The target is the transcriptional coactivator p15 (PC4) C-terminal domain-containing protein from Bacillota.

Target sequence: MAEIKYEIIEKIAVLSEKGNWTKEFNKVSWNNRPAKFDLRDWNHEEGKMGKGVTLSDEEARILKEALDKTL

Starting antibody Fv, numbered sequentially along each chain: VH: QVQLVQSGAEVKKPGSSVKVSCKASGGTSSINVIHWVRQAPGQGLEWMGIINIGSGEPYYNQRFKGRVTITADESTSTAYMELSSLRSEDTAVYYCARHKVLTSGSQILDVWGQGTLVTVSS VL: DIVMTQTPLSLSVTPGQPASISCRSSQSLVKKFVWTHLHWYLQKPGQSPQLLIYEVSKRFSGVPDRFSGSGSGTDFTLKISRVEAEDVGVYYCMQFRNLQATFGQGTKLEIK

The predicted pose of the binder on its target:
Amino acid sequence: MAEIKYEIIEKIAVLSEKGNWTKEFNKVSWNNRPAKFDLRDWNHEEGKMGKGVTLSDEEARILKEALDKTL
Amino acid sequence: QVQLVQSGAEVKKPGSSVKVSCKASGGTSSINVIHWVRQAPGQGLEWMGIINIGSGEPYYNQRFKGRVTITADESTSTAYMELSSLRSEDTAVYYCARHKVLTSGSQILDVWGQGTLVTVSS
Amino acid sequence: DIVMTQTPLSLSVTPGQPASISCRSSQSLVKKFVWTHLHWYLQKPGQSPQLLIYEVSKRFSGVPDRFSGSGSGTDFTLKISRVEAEDVGVYYCMQFRNLQATFGQGTKLEIK
Repeated sequence: MAEIKYEIIEKIAVLSEKGNWTKEFNKVSWNNRPAKFDLRDWNHEEGKMGKGVTLSDEEARILKEALDKTL
Repeated sequence: QVQLVQSGAEVKKPGSSVKVSCKASGGTSSINVIHWVRQAPGQGLEWMGIINIGSGEPYYNQRFKGRVTITADESTSTAYMELSSLRSEDTAVYYCARHKVLTSGSQILDVWGQGTLVTVSS
Repeated sequence: DIVMTQTPLSLSVTPGQPASISCRSSQSLVKKFVWTHLHWYLQKPGQSPQLLIYEVSKRFSGVPDRFSGSGSGTDFTLKISRVEAEDVGVYYCMQFRNLQATFGQGTKLEIK
């Protein structure tokens, strides 16, 4: 599909694997914009990105707090 | 073949500043993320910071807070490191290095510049 | 702020003998499902650093199999099974986490 420029600035965690797809939590710069946390499926063998969402630093802090209280 | 070519050696007086350049060239892979690392004479490697050339966003070693400015010019694929309020302790070889994410997901510094000697003396 | 401590700081080895270099982090670098960005670099005399081992134990392209890495938690080791003259230089461990990198102090390897 459309080519999106991205740079993975830091690989943080692999949350799960299914087949050739991994669900990952990373720090990613999209289209030359400042990097954000990124939760997304990847197929690194084929160089494909899947569905995901970005998180600002503040959103990530709120998520951490929510997870700490729930888990 | 990816290369990082740095600007030449400099001699500076205490209190002044220096700006070292690192130009990325060659190869079929883009060079978008650069680290800066320095090495004082007889000493080990000290990390200074990282920049994404595309976004221009730097991240610094807090130890250098307020004295180091890392910038980039995407059009020339060049990163810059400026160190201000120079002291004799800042005498070092300054290296740039490419941050690469491998297909496996690993993050490495695979290509290093030749180094730039900055000498700070009265 | 993660501090990386190497031991020994200097090592003199007879050619053909093994060598072992330790690197300890001030915080655990290993967690289940989290990437461990712990790498080893060699700086040969008069040269820029070059990558040897990445992610604790993976050899970079062109690195001889006499080099191996291991470790977990806070303790990591670089081993050279049989030291050769070309292995002379300073070895550094490095970690990268939360957009911050730190190097160990370096271990100078010399031939006896």

All the complexes were modeled, and the binding outcomes are predictions drawn from them, not measurements.

## Design 1: VH Tyr59

Applied to the starting antibody, VH Tyr59 to Gln was predicted to disfavor binding. This CDR-H2 tyrosine had only grazed target Ala35, and the glutamine variant could not be placed reliably. So slight a contact did not explain the loss. The starting antibody remained the current lead.

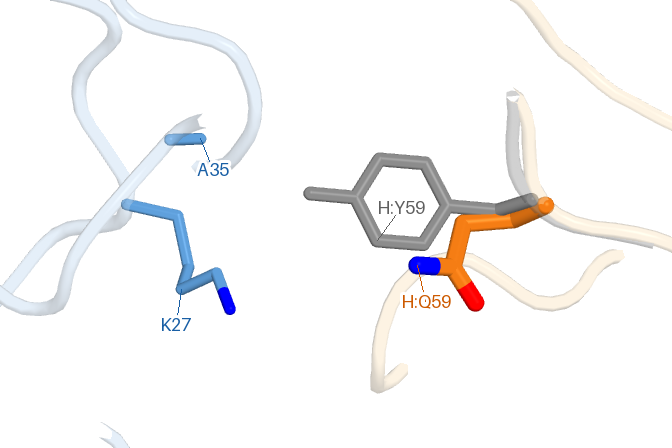
VH Tyr59 to Gln near target Lys27 and Ala35, with the old side chain gray, the new one orange and target residues blue. Dashes in these pictures mark polar contacts in a single prediction; the discussion ignores those that don't recur across predictions.

## Design 2: VL Leu99

Adding VL Leu99 to Met was expected to make binding weaker. In CDR-L3, the leucine had rested against target Ile9 while its backbone hydrogen-bonded to target Glu10. Methionine gave no dependable pose. It is also hydrophobic, but its flexible, unbranched chain may have fitted less well.

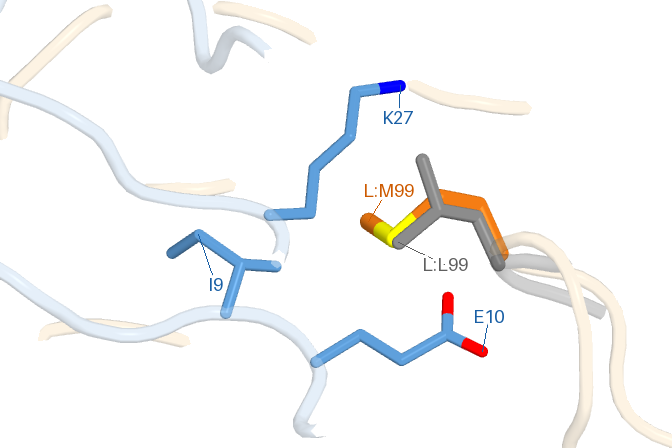
VL Leu99 to Met beside target Ile9, Glu10 and Lys27.

## Design 3: VL Trp35

In the model, VL Trp35 to Tyr rendered the binder about as sticky toward the target as before. Either ring at this CDR-L1 position lay along the target strand from Lys11 through Val14, with a backbone-to-backbone hydrogen bond to target Ile12. A smaller aromatic face apparently sufficed, though the current lead kept tryptophan.

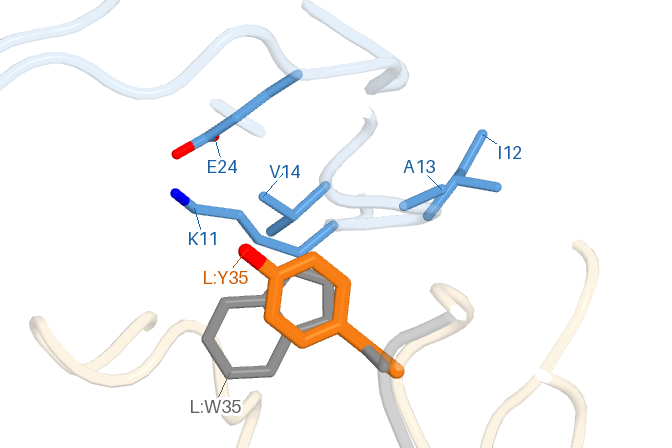
VL Trp35 to Tyr along target Lys11, Ile12, Ala13 and Val14.

## Design 4: VL Phe96

The VL Phe96 to Arg variant was predicted to be less able to bind. The CDR-L3 phenylalanine had leaned on target Glu10. Arginine can in principle pair with glutamate, but no trustworthy pose emerged to support such a pairing, and the edit was dropped.

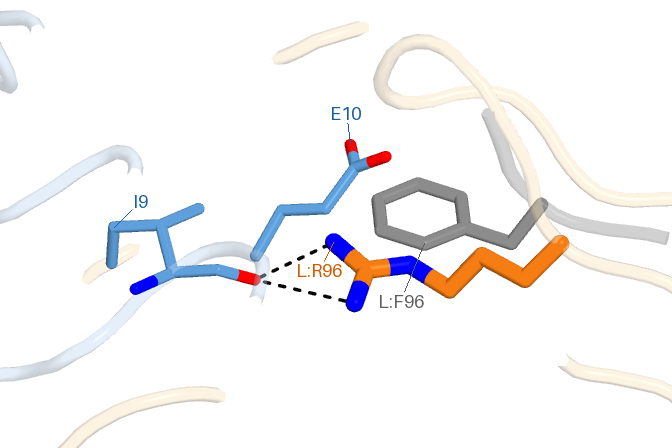
VL Phe96 to Arg near target Ile9 and Glu10.

## Design 5: VH Glu57

Applied to the current lead, VH Glu57 to Leu was computed to disfavor binding strongly. The CDR-H2 glutamate had lain against target Pro34 and hydrogen-bonded to the backbone of target Ala35. A leucine side chain cannot make that bond, a plausible cause of the loss, although the variant's own contacts remained uncertain.

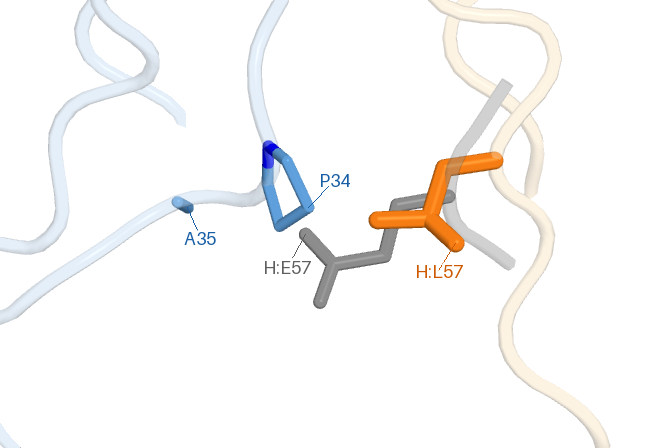
VH Glu57 to Leu beside target Pro34 and Ala35.

## Design 6: VL Trp35

Introducing VL Trp35 to Ser was expected to weaken binding. Tryptophan had covered target Lys11 through Val14, whereas the serine variant had no well-defined placement. Since tyrosine was tolerated, this position probably needed a broad side chain to cover the strand.

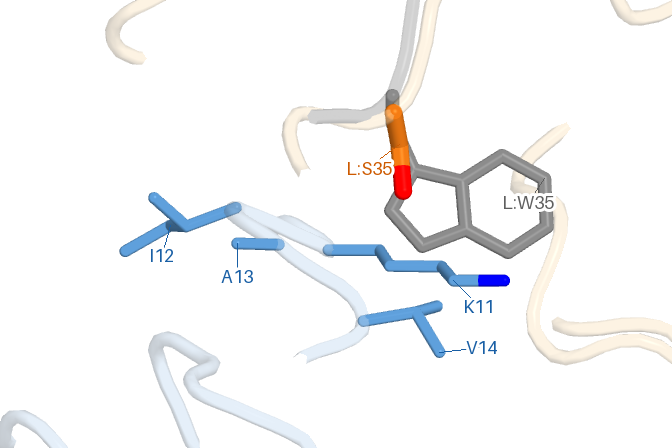
VL Trp35 to Ser along target Lys11 through Val14.

## Design 7: VH Ser104

As modeled, VH Ser104 to Arg made the binder stickier toward the target. The CDR-H3 serine had no lasting contact, while the long, positive arginine formed a salt bridge with target Glu17.

Contacts changed along the loop too. The backbones of VH Leu102 and VH Gly105 gained hydrogen bonds to target Lys11, and VH Thr103 met target His44. VH Gln107 lost its bond to the backbone of target Ile9 and its packing against target Glu10 and Lys11. The benefit may therefore have come from the loop as a whole. This design became the current lead.

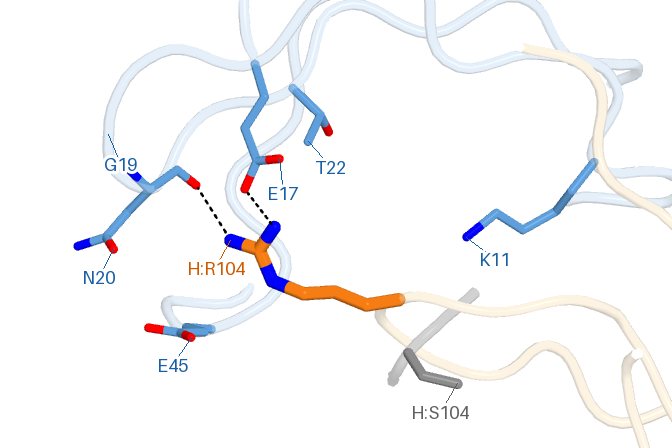
VH Ser104 to Arg with target Lys11, Glu17, Gly19 and Asn20 among the surrounding residues.

## Design 8: VH Asn52

The VH Asn52 to His variant was predicted to bind about as well as the current lead. In CDR-H2, asparagine had touched target Ile9 and hydrogen-bonded to target Ser29. Histidine kept the first contact and exchanged the bond for packing against target Glu7, perhaps an even trade. Asparagine stayed.

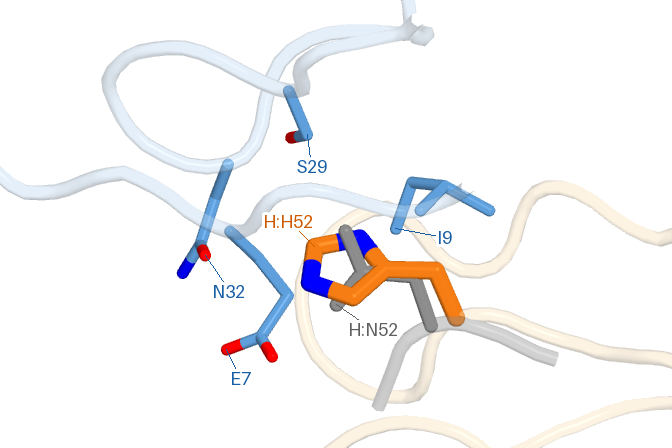
VH Asn52 to His among target Glu7, Ile9, Ser29 and Asn32.

## Design 9: VH Ser55

On the current lead, VH Ser55 to Asp was predicted to disfavor binding. The CDR-H2 serine had sat against target Asn32. Aspartate extended that contact to target Arg33 and Pro34 and hydrogen-bonded to target Ser29, but VH Glu57 lost its bond to the backbone of target Ala35. Disturbing that neighbor may have outweighed the additions.

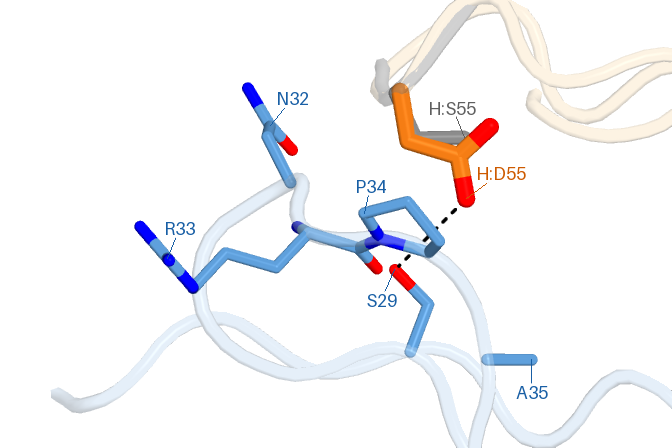
VH Ser55 to Asp near target Ser29 and Asn32 through Ala35.

## Design 10: VH Asn52

Adding VH Asn52 to Tyr was expected to loosen binding. Tyrosine pressed against target Glu7, Ile9 and Ser29 and hydrogen-bonded to target Asn32, giving up asparagine's bond to target Ser29. Histidine had lost that bond without penalty, so the larger ring's bulk seemed the likelier problem.

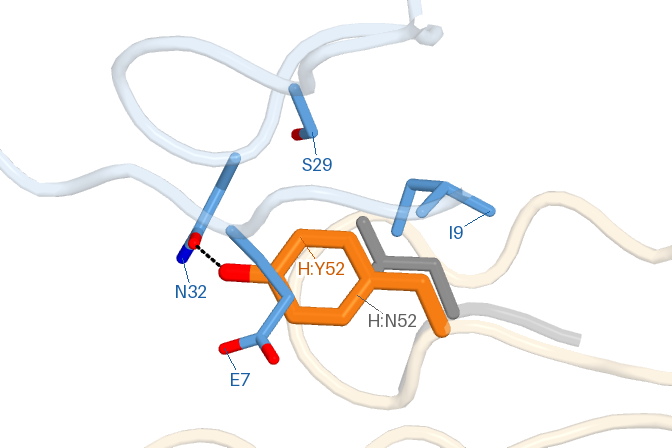
VH Asn52 to Tyr with target Glu7, Ile9, Ser29 and Asn32.

## Design 11: VH Asn52

In the prediction, VH Asn52 to Arg rendered the binder far less sticky toward the target. No reliable pose showed what replaced asparagine's contacts with target Ile9 and Ser29. Together with histidine and tyrosine, the result suggested a site suited to compact residues, though charge may also have mattered.

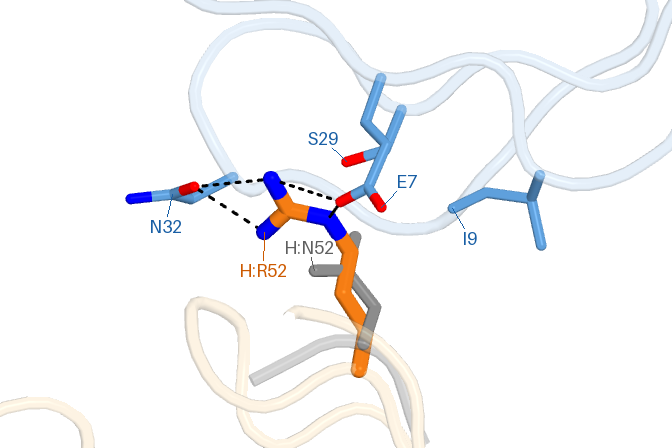
VH Asn52 to Arg near target Glu7, Ile9, Ser29 and Asn32.

## Design 12: VL Val34

VL Val34 to Phe was predicted to leave the binder better able to bind. The CDR-L1 valine had only brushed target Ile12 and Ala13, whereas phenylalanine settled against both. Its greater reach probably buried more of this nonpolar stretch of strand. The edit joined VH Arg104 in the current lead.

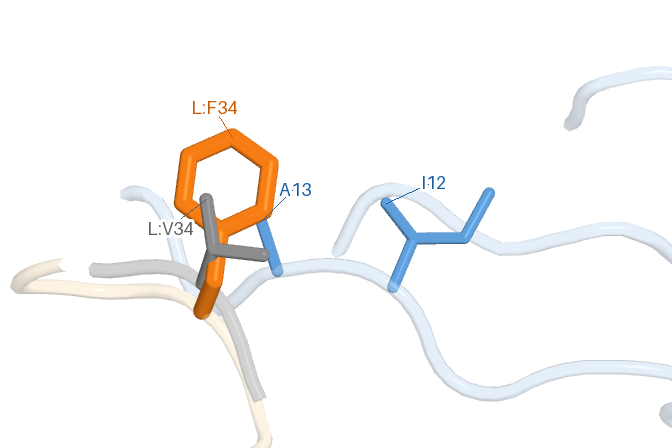
VL Val34 to Phe beside target Ile12 and Ala13.

## Design 13: VH Ser55

Applied to the current lead, VH Ser55 to Lys sharply disfavored predicted binding. Lysine scarcely reached target Asn32, where serine had rested. VH Val33 gained contact with target Glu7 and Ile9, and VH His99 bonded to the backbone of target Ile8. However, VH Asn52 left target Ile9, and VH Glu57 lost its bond to target Ala35. Both charges had now fared poorly here, suggesting that serine's small size mattered.

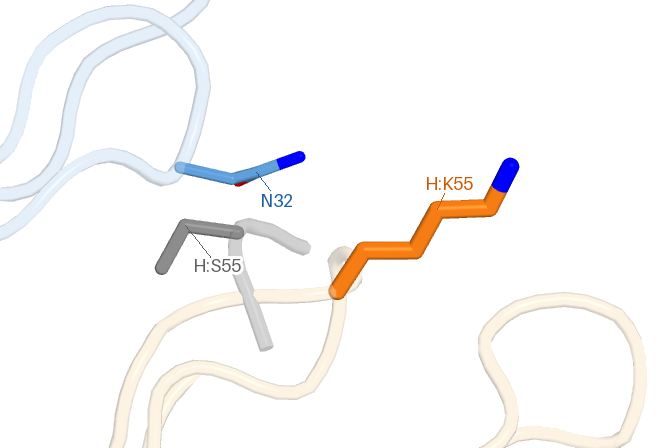
VH Ser55 to Lys near target Asn32, with the old binder laid onto the new pose.

## Design 14: VH Leu102

Adding VH Leu102 to Ile was expected to make little difference to binding. Both residues hydrogen-bonded to target Lys11 through the CDR-H3 backbone, which may explain the tolerance. New contacts elsewhere, including a bond from VH Arg104 to the backbone of target Gly19, brought no clear benefit. Leucine was retained.

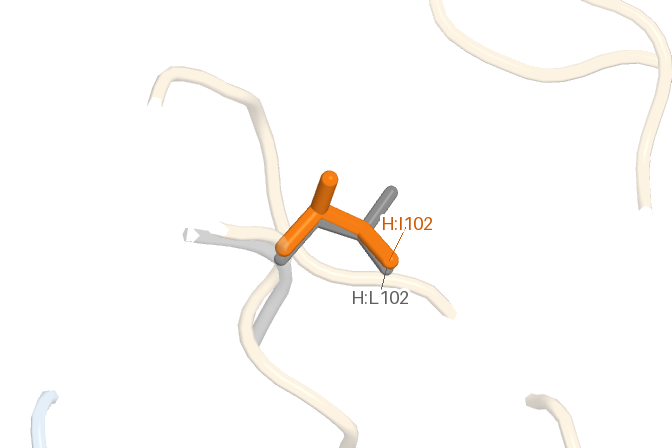
VH Leu102 to Ile, with no target residue close enough to be drawn.

## Design 15: VL Leu99

In the model, VL Leu99 to Phe made the binder less sticky toward the target. The ring kept contact with target Ile9 and reached target Lys27 and Ala35, but the backbone bond to target Glu10 disappeared. VH Gln107 gained contact with target Glu10, while VH Asn52 lost target Ile9. As with methionine, leucine's shape seemed to matter beyond its hydrophobicity.

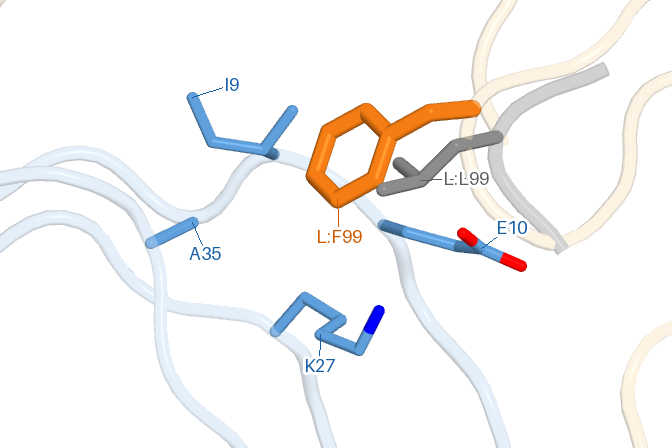
VL Leu99 to Phe among target Ile9, Glu10, Lys27 and Ala35.

## Design 16: VL Phe96

VL Phe96 to Arg, now tried on the updated lead, was again predicted to leave the binder less able to bind. Arginine hydrogen-bonded to the backbone of target Ile9, but gave up the ring's contact with target Glu10 and formed no salt bridge. Despite some gains nearby, VL His37 also lost its packing against target Lys11. The lost packing may have been worth more than the new contacts.

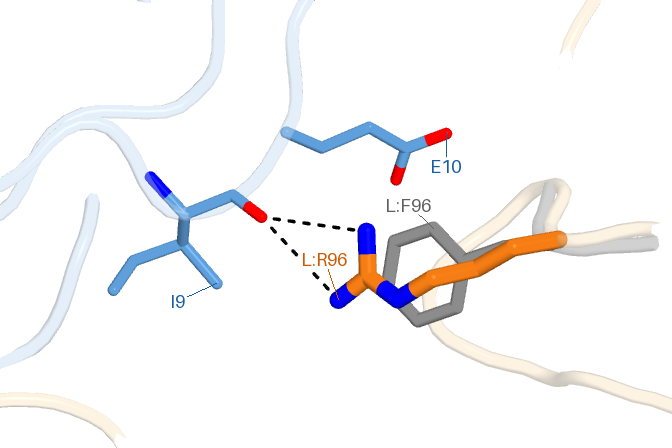
VL Phe96 to Arg beside target Ile9 and Glu10.

## Design 17: VL Phe33

Applied to the current lead, VL Phe33 to Gly was computed to favor binding. This CDR-L1 position held target Val14 through a backbone-to-backbone hydrogen bond, which survived removal of the ring. Elsewhere, VH Gln107 regained contact with target Glu10. Glycine may have let the loop sit more comfortably, although the local contacts did not explain the gain. The edit was carried forward.

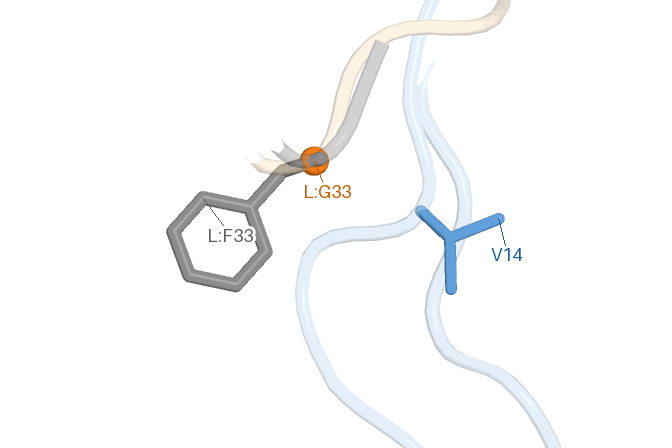
VL Phe33 to Gly next to target Val14.

## Design 18: VH Ser106

Adding VH Ser106 to Gly was expected to leave binding much the same. Either residue at this CDR-H3 position only skimmed target Lys11. The salt bridge between VH Arg104 and target Glu17 vanished without clear cost, suggesting that it was not the arginine's only contribution. Serine was kept.

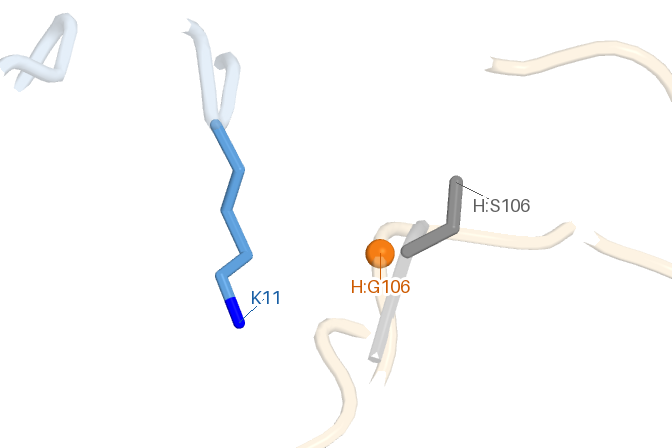
VH Ser106 to Gly near target Lys11.

## The final design and the target's preferences

The best overall was Design 17, which combined VH Ser104 to Arg, VL Val34 to Phe and VL Phe33 to Gly. It was predicted to bind far better than the start, with moderate confidence in the modeled interface.

Final sequences: VH: QVQLVQSGAEVKKPGSSVKVSCKASGGTSSINVIHWVRQAPGQGLEWMGIINIGSGEPYYNQRFKGRVTITADESTSTAYMELSSLRSEDTAVYYCARHKVLTRGSQILDVWGQGTLVTVSS VL: DIVMTQTPLSLSVTPGQPASISCRSSQSLVKKGFWTHLHWYLQKPGQSPQLLIYEVSKRFSGVPDRFSGSGSGTDFTLKISRVEAEDVGVYYCMQFRNLQATFGQGTKLEIK

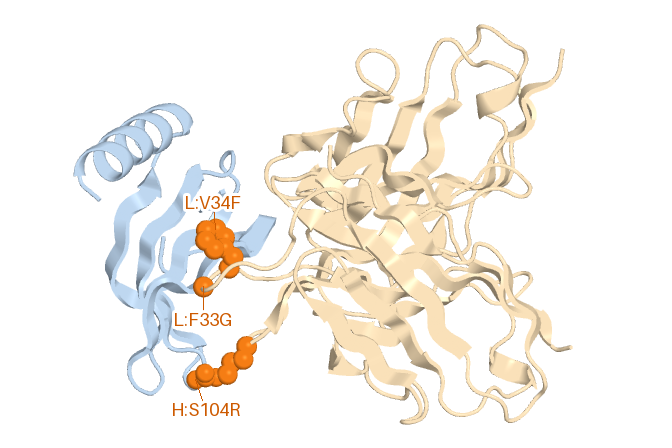
The whole final complex, with the target pale blue, the binder pale orange and side chains that differ from the start as orange spheres.

The predictions favored a binder that followed the target from Glu7 through Val14, combining backbone hydrogen bonds with fitted side chains. In VL, that meant glycine at 33, phenylalanine at 34 and a broad aromatic ring at 35, with Phe96 and Leu99 covering target Glu10 and Ile9, respectively. In VH, they favored Arg104 near target Glu17 and His44, with the CDR-H3 backbone engaging target Lys11.

Around target Ser29 through Ala35, the preference was for compact asparagine or histidine at VH 52, small serine at VH 55, hydrogen-bonding glutamate at VH 57 and tyrosine over glutamine at VH 59. The predictions argued against bulk at VH 52, larger charged residues at VH 55, leucine at VH 57, serine at VL 35, arginine at VL 96, and methionine or phenylalanine at VL 99. Extra contacts alone were no assurance of better predicted binding, particularly when they came at the expense of the hydrogen bonds to target Ala35 or Glu10.